Recognition of an acyl-CoA thioesterase by a minibinder

A histidine flanked by tyrosines marks the binding site on the target, an acyl-CoA thioesterase from the Bacteroidota/Chlorobiota group. Its ring offers a 90-residue minibinder both hydrogen bonds and a flat face to rest against. All structures and binding effects described here are computed, and none is measured.

Target sequence: MGVAYHTHYLDYFEEARTEALRSVGLPYKSLEDGGIIMPVVEATLRYRASAYYDDLLEIETVFAELPRVRVPIDYTVRRTGEEAVLATGRVVLCFVDTERGRPVPAPEVVRAAFETAAEAA

Starting binder sequence: QKKKKNGKFELSFKTEVESSEEDENPLARIADLLEKADPEEVEAFLKADEDASLEFKDGNAVITVKKKKNGDGFDFEINIKVSIDDLEDQ

Modelled complex:
């Protein structure tokens, strides 16, 4: 029994949101090259049931609002092919201008990418 | 994957990951986190047989652990808040 269970789900959530952002044209590297990072300012994890070794987990990642200042993201964890929820989470990120070292509103490139992705459905 | 409904924004994705062997025991994970808190407060939290909450700091994070009675046991919630204002200090 290693490091806390919530750490593994938070890592899974980070992997999931990294892929989601890449798919809408916002890989973290491109934001960083433009001087913006997205640190986590709040995370919540709710445990409902255990996962087991070698389970294939499905992480559903939902952005329920167009970013303005913060980016709240909702997560639901299920065993692939099953309806039962193993865990849920919410992670809130902000945008920080690395030159100034302080929070800034969501850049227009971010807002445009999210809007375009939502309309492409 | 994604869709606007009723004028509300929504963007959703599904990702698959393979779980690790340590995902089998959520209570052990919560216990490990609680080692960073005051042992007396942890003992009271763990022994409570009703809803309970424990809050403590780890660096610039404030951590809250809650348990809520759910019939034959407890549901657990972990919340972590990190201060960003520390980035402006220098």
């Amino acid at each position: 029994m290693g490091v806390a269970y919530h750490t593994h789900y938070l890592d899974y959530f980070e992997e999931a949101r990294t892929e989601a952002l890449r798919s809408v044209g916002l890989p973290y590297k491109s934001l960083e090259d433009g001087g913006i990072i997205m640190p986590v300012v709040e995370a919540t994890l709710r445990y409902r049931a255990s996962a087991y070794y070698d389970d294939l987990l499905e992480i559903e990642t939902v952005f329920a609002e167009l970013p303005r200042v913060r980016v709240p993201i909702d997560y639901t964890v299920r065993r692939t092919g099953e309806e039962a929820v193993l865990a849920t989470g919410r992670v809130v990120l902000c945008f920080v201008d690395t030159e100034r070292g302080r929070p800034v509103p969501a850049p227009e490139v971010v807002r445009a990418a999210f809007e375009t992705a939502a309309e492409a459905a | 994957q994604k869709k606007k409904k009723n004028g509300k924004f929504e963007l959703s994705f599904k990702t698959e990951v393979e779980s690790s062997e340590e995902d089998e025991n959520p209570l052990a994970r919560i216990a490990d986190l609680l080692e960073k808190a005051d042992p007396e407060e942890v003992e009271a939290f763990l022994k409570a047989d009703e809803d309970a909450s424990l809050e403590f700091k780890d660096g610039n994070a404030v951590i809250t652990v809650k348990k809520k009675k759910n019939g034959d046991g407890f549901d657990f919630e972990i919340n972590i808040k990190v201060s960003i204002d520390d980035l402006e200090d220098q």

In the starting design, a binder loop spanning Ser20 to Glu24 meets this histidine, target His8. The binder's second strand pairs with the target backbone from Asp55 to Phe63, and its fifth strand does so from Val41 to Tyr47. All mutations are in the binder, and each variant is made from the running best, initially the starting design.

After D32N, F76H and K81Y, the binder is predicted to hold the target more loosely than the starting design does. Binder His76 keeps the backbone hydrogen bond to target Tyr47, but Tyr81, also on the fifth strand, loses the lysine's packing against target Glu42. Position 32 contributes little contact either way. Removing a positive charge beside a glutamate may be costly, though the mutations are not tested separately.

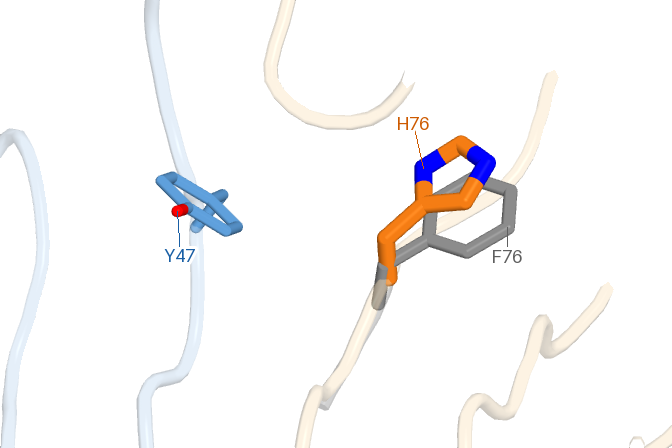
F76H beside target Tyr47, with the old side chain in gray, the new one in orange and the target in blue. Throughout, dashed lines are the polar contacts of just the one model drawn; the discussion ignores those that don't recur across predictions.

The V17M and R29E variant gains predicted affinity and becomes the running best. On the second strand, the longer Met17 reaches target Glu15 and Ala16. In the first helix, Arg29 only grazes the target, whereas Glu29 lies against target Thr7, His8, Tyr9 and Tyr47, hydrogen bonding to the His8 ring and the backbone of His8 and Tyr9. A carboxylate plausibly suits these donors better than arginine, although either mutation could supply the gain.

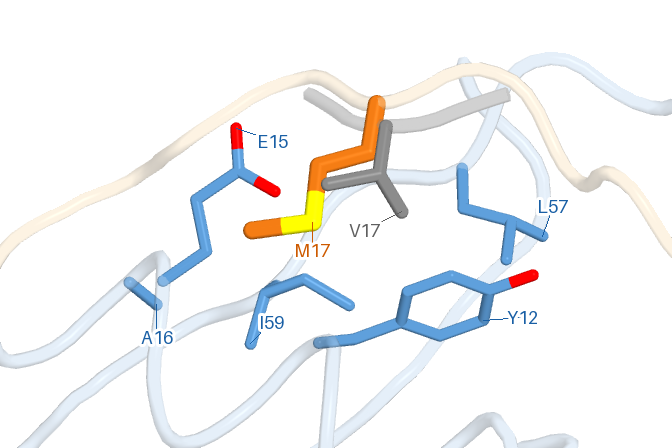
V17M with target Tyr12, Glu15, Ala16, Leu57 and Ile59.

With F9L, S20R and E29A, predicted affinity is diminished versus the running best. Binder Ala29 is too short to reproduce the glutamate's packing and has no side-chain acceptor. In the binder's loops, Leu9 trades packing on target Glu65 for a backbone hydrogen bond, and Arg20 adds contact with target His8. These additions apparently fail to offset the smaller side chains at 9 and 29.

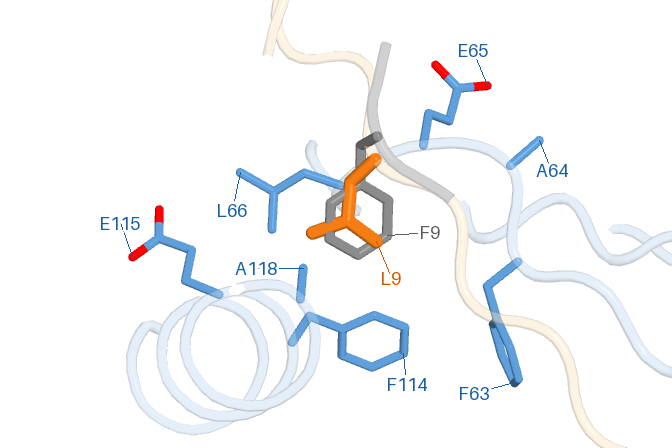
F9L with target Phe63, Glu65, Leu66, Phe114 and Ala118.

Together, F9L and E10V make the binder bind worse in the prediction. Binder Leu9 still reaches the phenylalanine's partners, including target Leu66, Phe114 and Ala118, while Val10 largely withdraws from target Val62. Leucine may fill this hydrophobic patch less well than a ring, but the loss at position 10 could also matter.

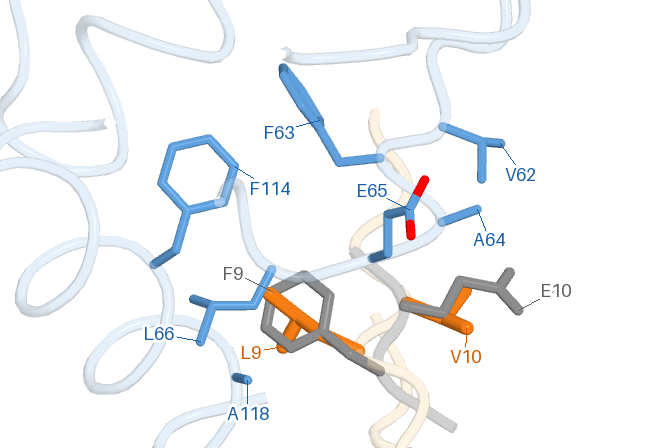
F9L and E10V with target Val62, Glu65, Leu66, Phe114 and Ala118.

After L11F, N60R and I63Y, the modelled hold on the target is looser than that of the running best. Binder Phe11 gains target Val24 but gives up Ala118, and binder Phe13 loses target Phe63, which suggests crowding along the second strand. Binder Arg60 makes no lasting contact, and Tyr63 meets target Tyr5 as the isoleucine does. Binder Glu29 also loses contact with the target His8 ring.

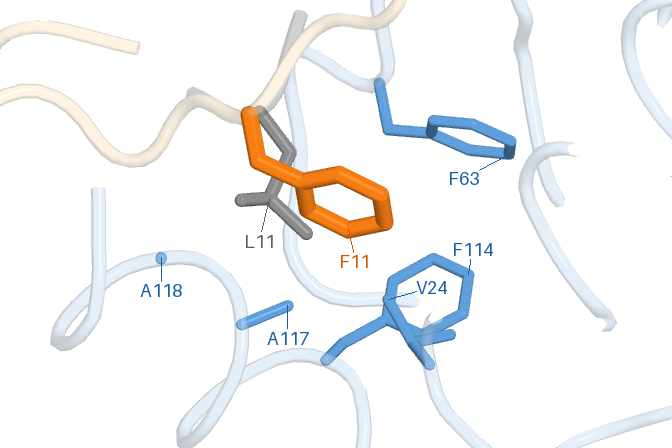
L11F with target Val24, Phe63, Phe114, Ala117 and Ala118.

The E21D, I30K and D75N variant loses predicted affinity. Shortening the binder's loop glutamate to Asp21 removes its hydrogen bond and packing with target His8. Binder Lys30 gives up a marginal contact with target Tyr47, and Asn75 stays peripheral. Binder Glu29 also loses packing on target His8 and Tyr47, so a disturbance around the histidine is a plausible cause.

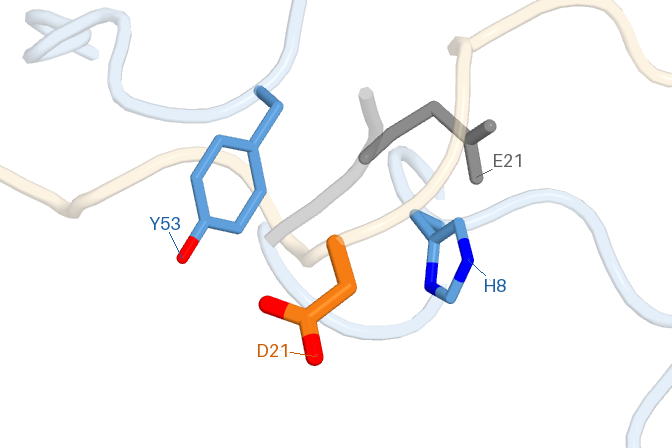
E21D with target His8 and Tyr53.

For S12D and E29W, computed affinity falls below that of the running best. Binder Trp29 rests on target Thr7 and Tyr47 but makes none of the glutamate's hydrogen bonds. On the second strand, Asp12 gains packing on target Val62 while bringing a negative charge near target Glu60. Both the lost bonds and the repulsion may contribute.

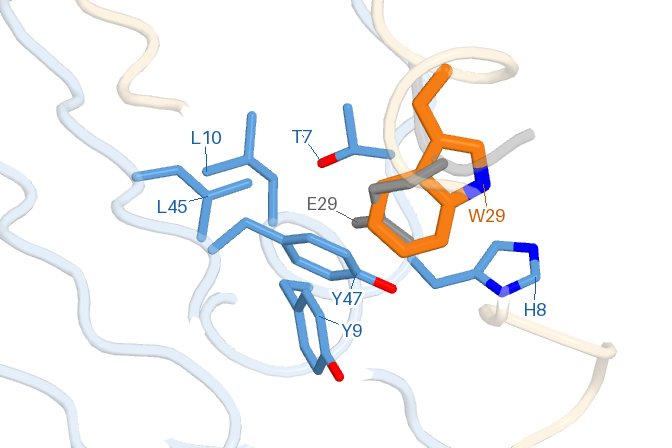
E29W with target Thr7, His8, Tyr9 and Tyr47.

L11A and F13L are predicted to make the binder bind worse. Both positions keep their backbone hydrogen bonds, but Ala11 loses the leucine's packing on target Phe63, Phe114, Ala117 and Ala118. Binder Leu13 keeps target Ala20 and meets Glu19, leaving Val24 and Phe63. Strand pairing here appears to need the support of side chains large enough to cover the hydrophobic surface.

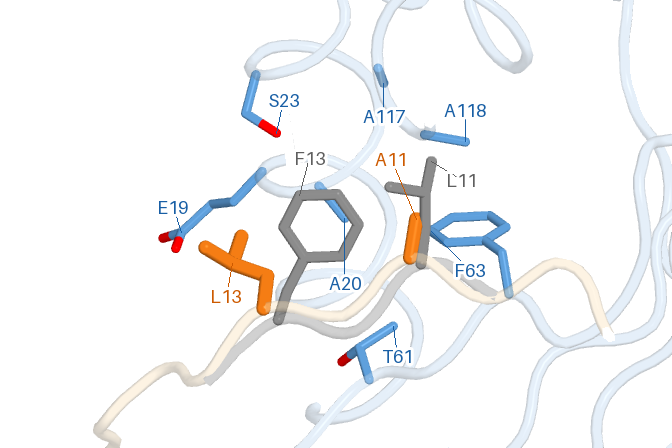
L11A and F13L with target Glu19, Ala20, Thr61, Phe63, Ala117 and Ala118.

After K3R and E29Q, the binder is expected to hold on about as tightly as the running best, which stays in place. Binder Arg3 loses the lysine's contact with target Ala121. Binder Gln29 gives up the hydrogen bonds to target His8 and Tyr9, but still lies against Tyr9 and Tyr47 and now bonds to Tyr47. The charge at 29 thus seems dispensable when a similarly shaped polar residue finds another partner.

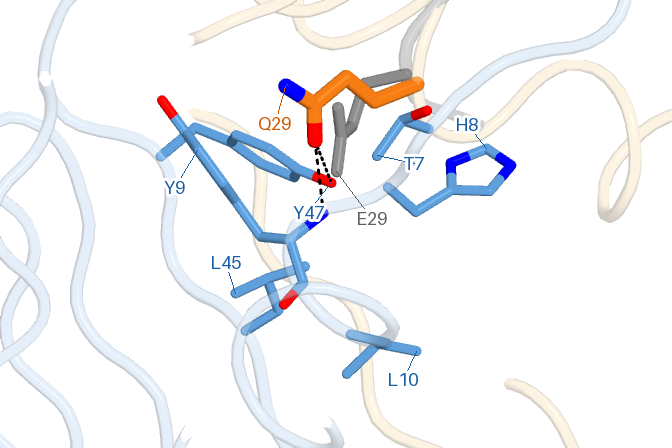
E29Q with target Thr7, His8, Tyr9 and Tyr47.

The Q1E and F74Y variant keeps its predicted affinity and is not carried forward. Binder Tyr74 extends the fifth strand's pairing with a backbone hydrogen bond to target Ala49, while Glu1 has no stable partner. The added bond, which does not involve the new hydroxyl, brings no evident benefit.

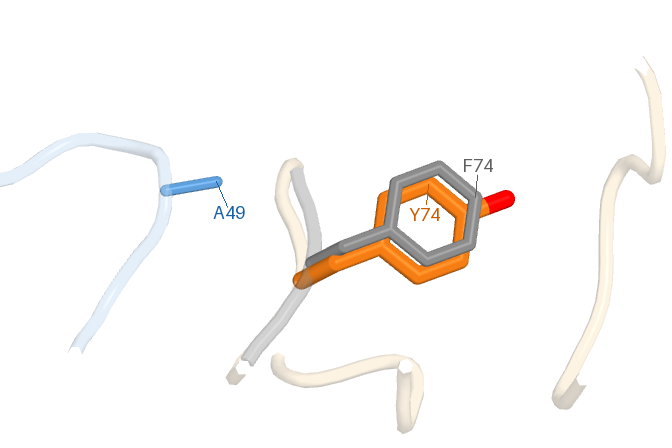
F74Y with target Ala49.

With S12V, S19V and E24L, predicted affinity improves, and this variant becomes the running best. Binder Glu24 has no settled contact in the preceding best, whereas Leu24 nestles among target His8, Tyr9, Tyr12 and Ala51 and forms a backbone hydrogen bond with Ala51. On the second strand, Val12 lies against target Glu60 and Val62, and Val19 adds target Tyr52 and Tyr53 and a backbone bond to Asp54. Covering aromatic surface and valine's preference for strands probably both help, but no mutation can be credited alone.

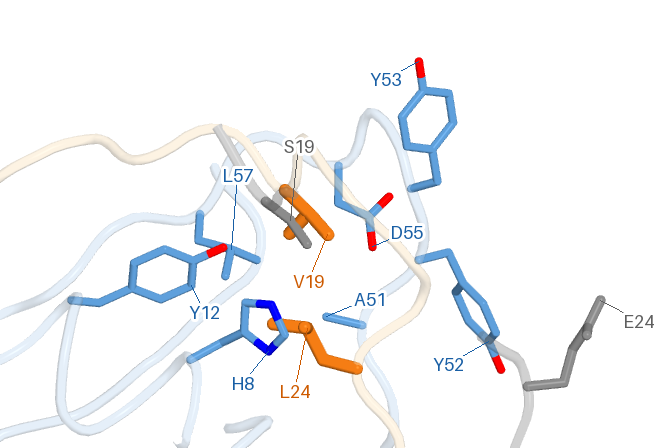
S19V and E24L with target His8, Tyr12, Ala51, Tyr52, Tyr53, Asp55 and Leu57.

E21D, L33Y and D58R make no clear difference to predicted binding and are left behind. Binder positions 33 and 58 both lose target Tyr5, while Asp21 picks it up. Binder Glu29 loses its hydrogen bonds to target His8, and binder Pro26 gains target Ala49. These exchanges may roughly balance.

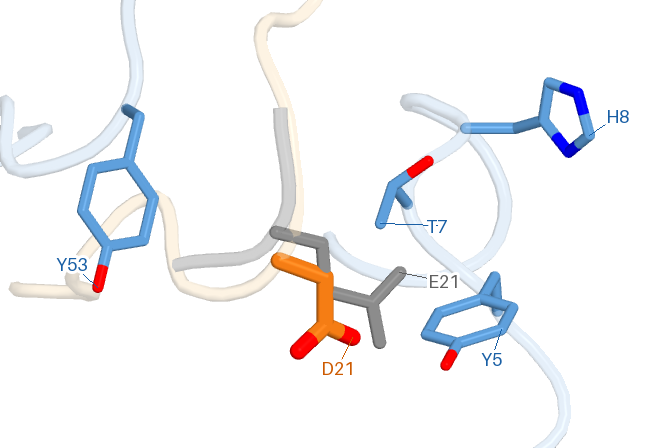
E21D with target Tyr5, Thr7, His8 and Tyr53.

After D32S and I78V, the modelled hold is about as tight as before, and the running best stands. Binder Val78 loses side-chain contact with target Leu45 but preserves the backbone bond, and position 32 still only brushes target His6. This part of the fifth strand seems to tolerate a slightly smaller side chain.

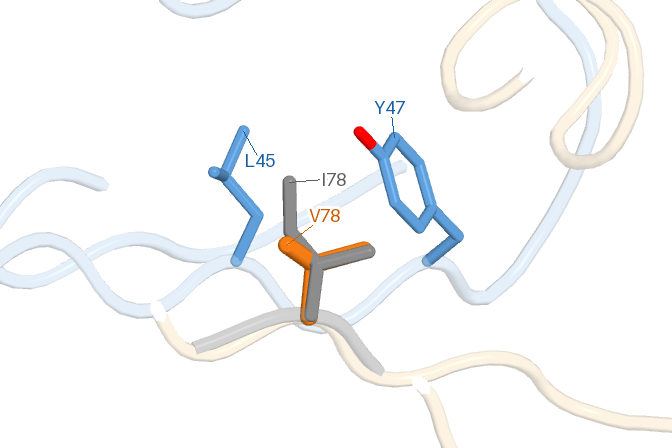
I78V with target Leu45 and Tyr47.

The M17E, D23S and E88R variant keeps its computed affinity without displacing the running best. Binder Glu17 retains target Tyr12 and the backbone bond to Leu57, but loses the methionine's other packing and sits near the like charge of target Glu15. Binder Ser23 drops a bond to the target Tyr53 backbone, and Arg88 stays clear. A new salt bridge from binder Lys14 to target Glu58 may compensate. Methionine at 17 does not appear essential.

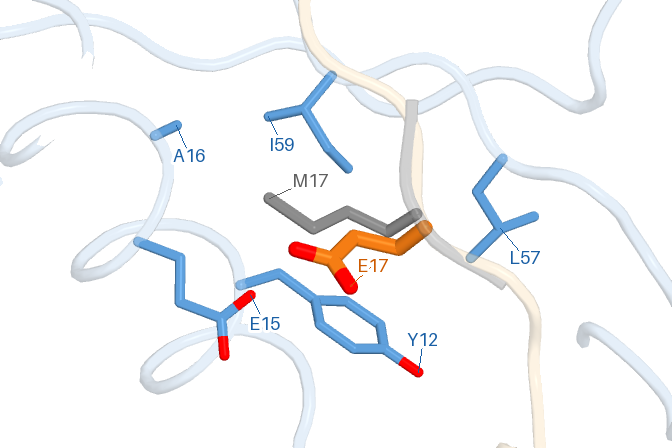
M17E with target Tyr12, Glu15, Ala16, Leu57 and Ile59.

With D32S and N79H, predicted affinity is retained, and the running best is unchanged. On the fifth strand, Asn79 hydrogen bonds to target Glu42 and Thr44. Its replacement, His79, keeps the Glu42 bond and adds packing there, perhaps making up for Thr44. Binder Ser32 makes no lasting contact.

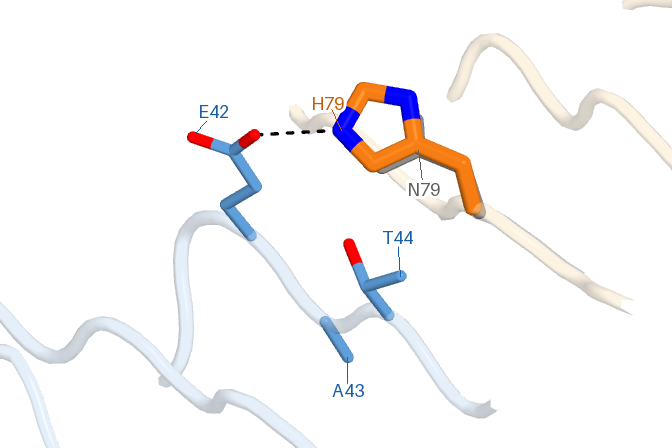
N79H with target Glu42, Ala43 and Thr44.

E16S and I63Y leave the binder binding no differently in the prediction, and neither is kept. Binder Ser16 loses the glutamate's hydrogen bond to target Thr80 and most of its contact with Leu56, suggesting that these add little. Binder Tyr63, on the fourth strand, preserves the contact with target Tyr5. Its tolerance here points toward L11F as the likelier liability in the earlier variant containing I63Y.

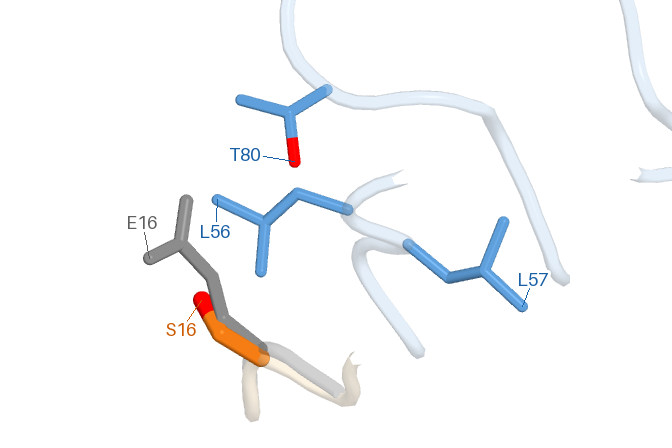
E16S with target Leu56, Leu57 and Thr80.

After F9L, V19F and L87Q, the binder is predicted to hold on far more loosely than the running best does. Binder Leu9 loses target Phe114. Binder Phe19 spreads onto target His8, Tyr12 and Ala51, the surface used by binder Leu24, which in turn loses Tyr12. Position 87 remains marginal. Competition between Phe19 and Leu24 may compound poorer packing at position 9.

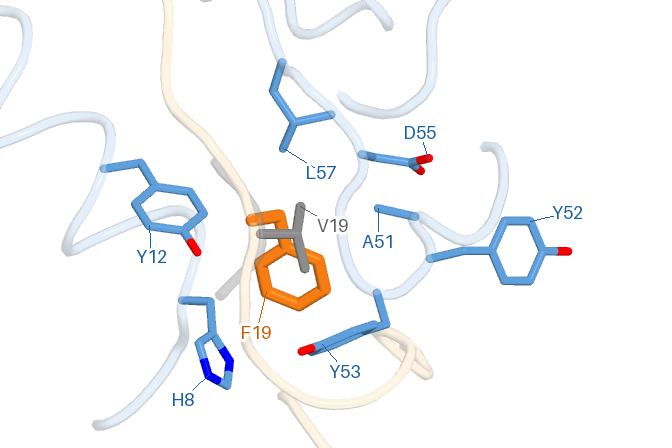
V19F with target His8, Tyr12, Ala51, Tyr52, Tyr53, Asp55 and Leu57.

The E29T and E77M variant loses predicted affinity. The short binder Thr29 keeps only target Tyr47, abandoning His8 and Tyr9. On the fifth strand, Met77 still lies against target Thr44 and Arg46 but cannot form the glutamate's salt bridge with Arg46. Either polar loss could account for the result.

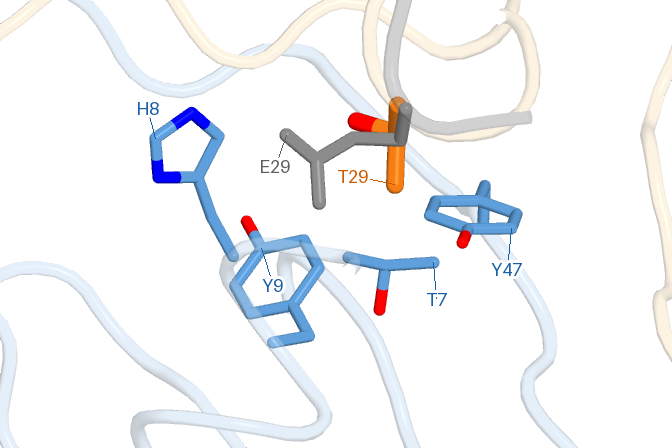
E29T with target Thr7, His8, Tyr9 and Tyr47.

With D23Y, E29L and L87T, computed affinity is diminished versus the running best. Binder Leu29 touches target His8, Tyr9 and Tyr47 as the glutamate does, but without hydrogen bonds. Binder Tyr23 keeps target Tyr52 and loses the bond to the Tyr53 backbone, while Thr87 stays off the target. Packing alone seems a poor substitute for these polar contacts, though their separate roles are unresolved.

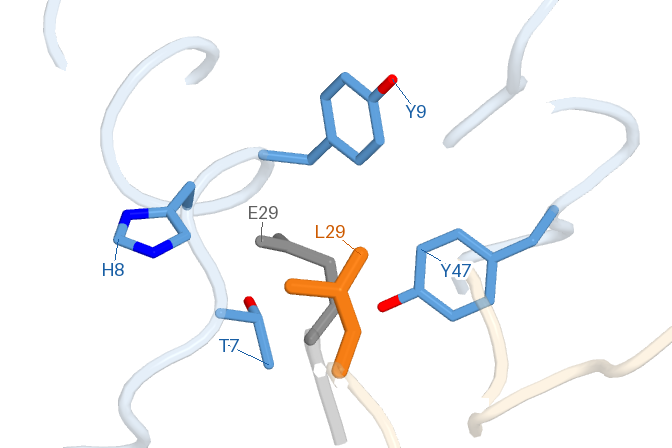
E29L with target Thr7, His8, Tyr9 and Tyr47.

The best design overall combines V17M and R29E with S12V, S19V and E24L. It is predicted to bind better than the starting design, and its interface is modelled with confidence.

Final binder sequence: QKKKKNGKFELVFKTEMEVSEEDLNPLAEIADLLEKADPEEVEAFLKADEDASLEFKDGNAVITVKKKKNGDGFDFEINIKVSIDDLEDQ

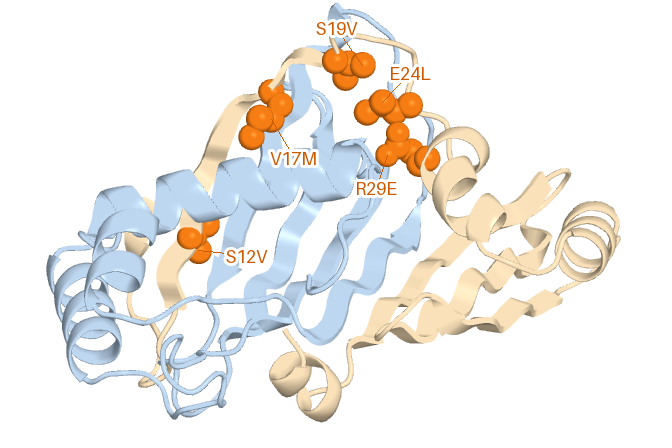
The whole final complex, with the target in pale blue, the binder in pale orange and side chains that differ from the start as orange spheres.

The predictions favor a binder that pairs with both target strand edges and supports that pairing with well-fitted hydrophobic side chains. Binder Phe9, Leu11 and Phe13 cover the patch around target Phe63 and Phe114. Valines at binder positions 12 and 19, together with Leu24 among target His8, Tyr9 and Tyr12, are favored as a set. At binder position 29, the preference is for a polar side chain long enough to hydrogen bond, either glutamate or glutamine, and binder Glu77 may be worth keeping opposite target Arg46. Binder positions 16, 17, 78 and 79 tolerate some change.

Since the mutations come in groups, the cautions are inferences. The predictions disfavor smaller side chains at binder positions 9, 11 and 13, phenylalanine at 11 or 19, an acid at 12 beside target Glu60, and a short or hydrophobic residue at 29.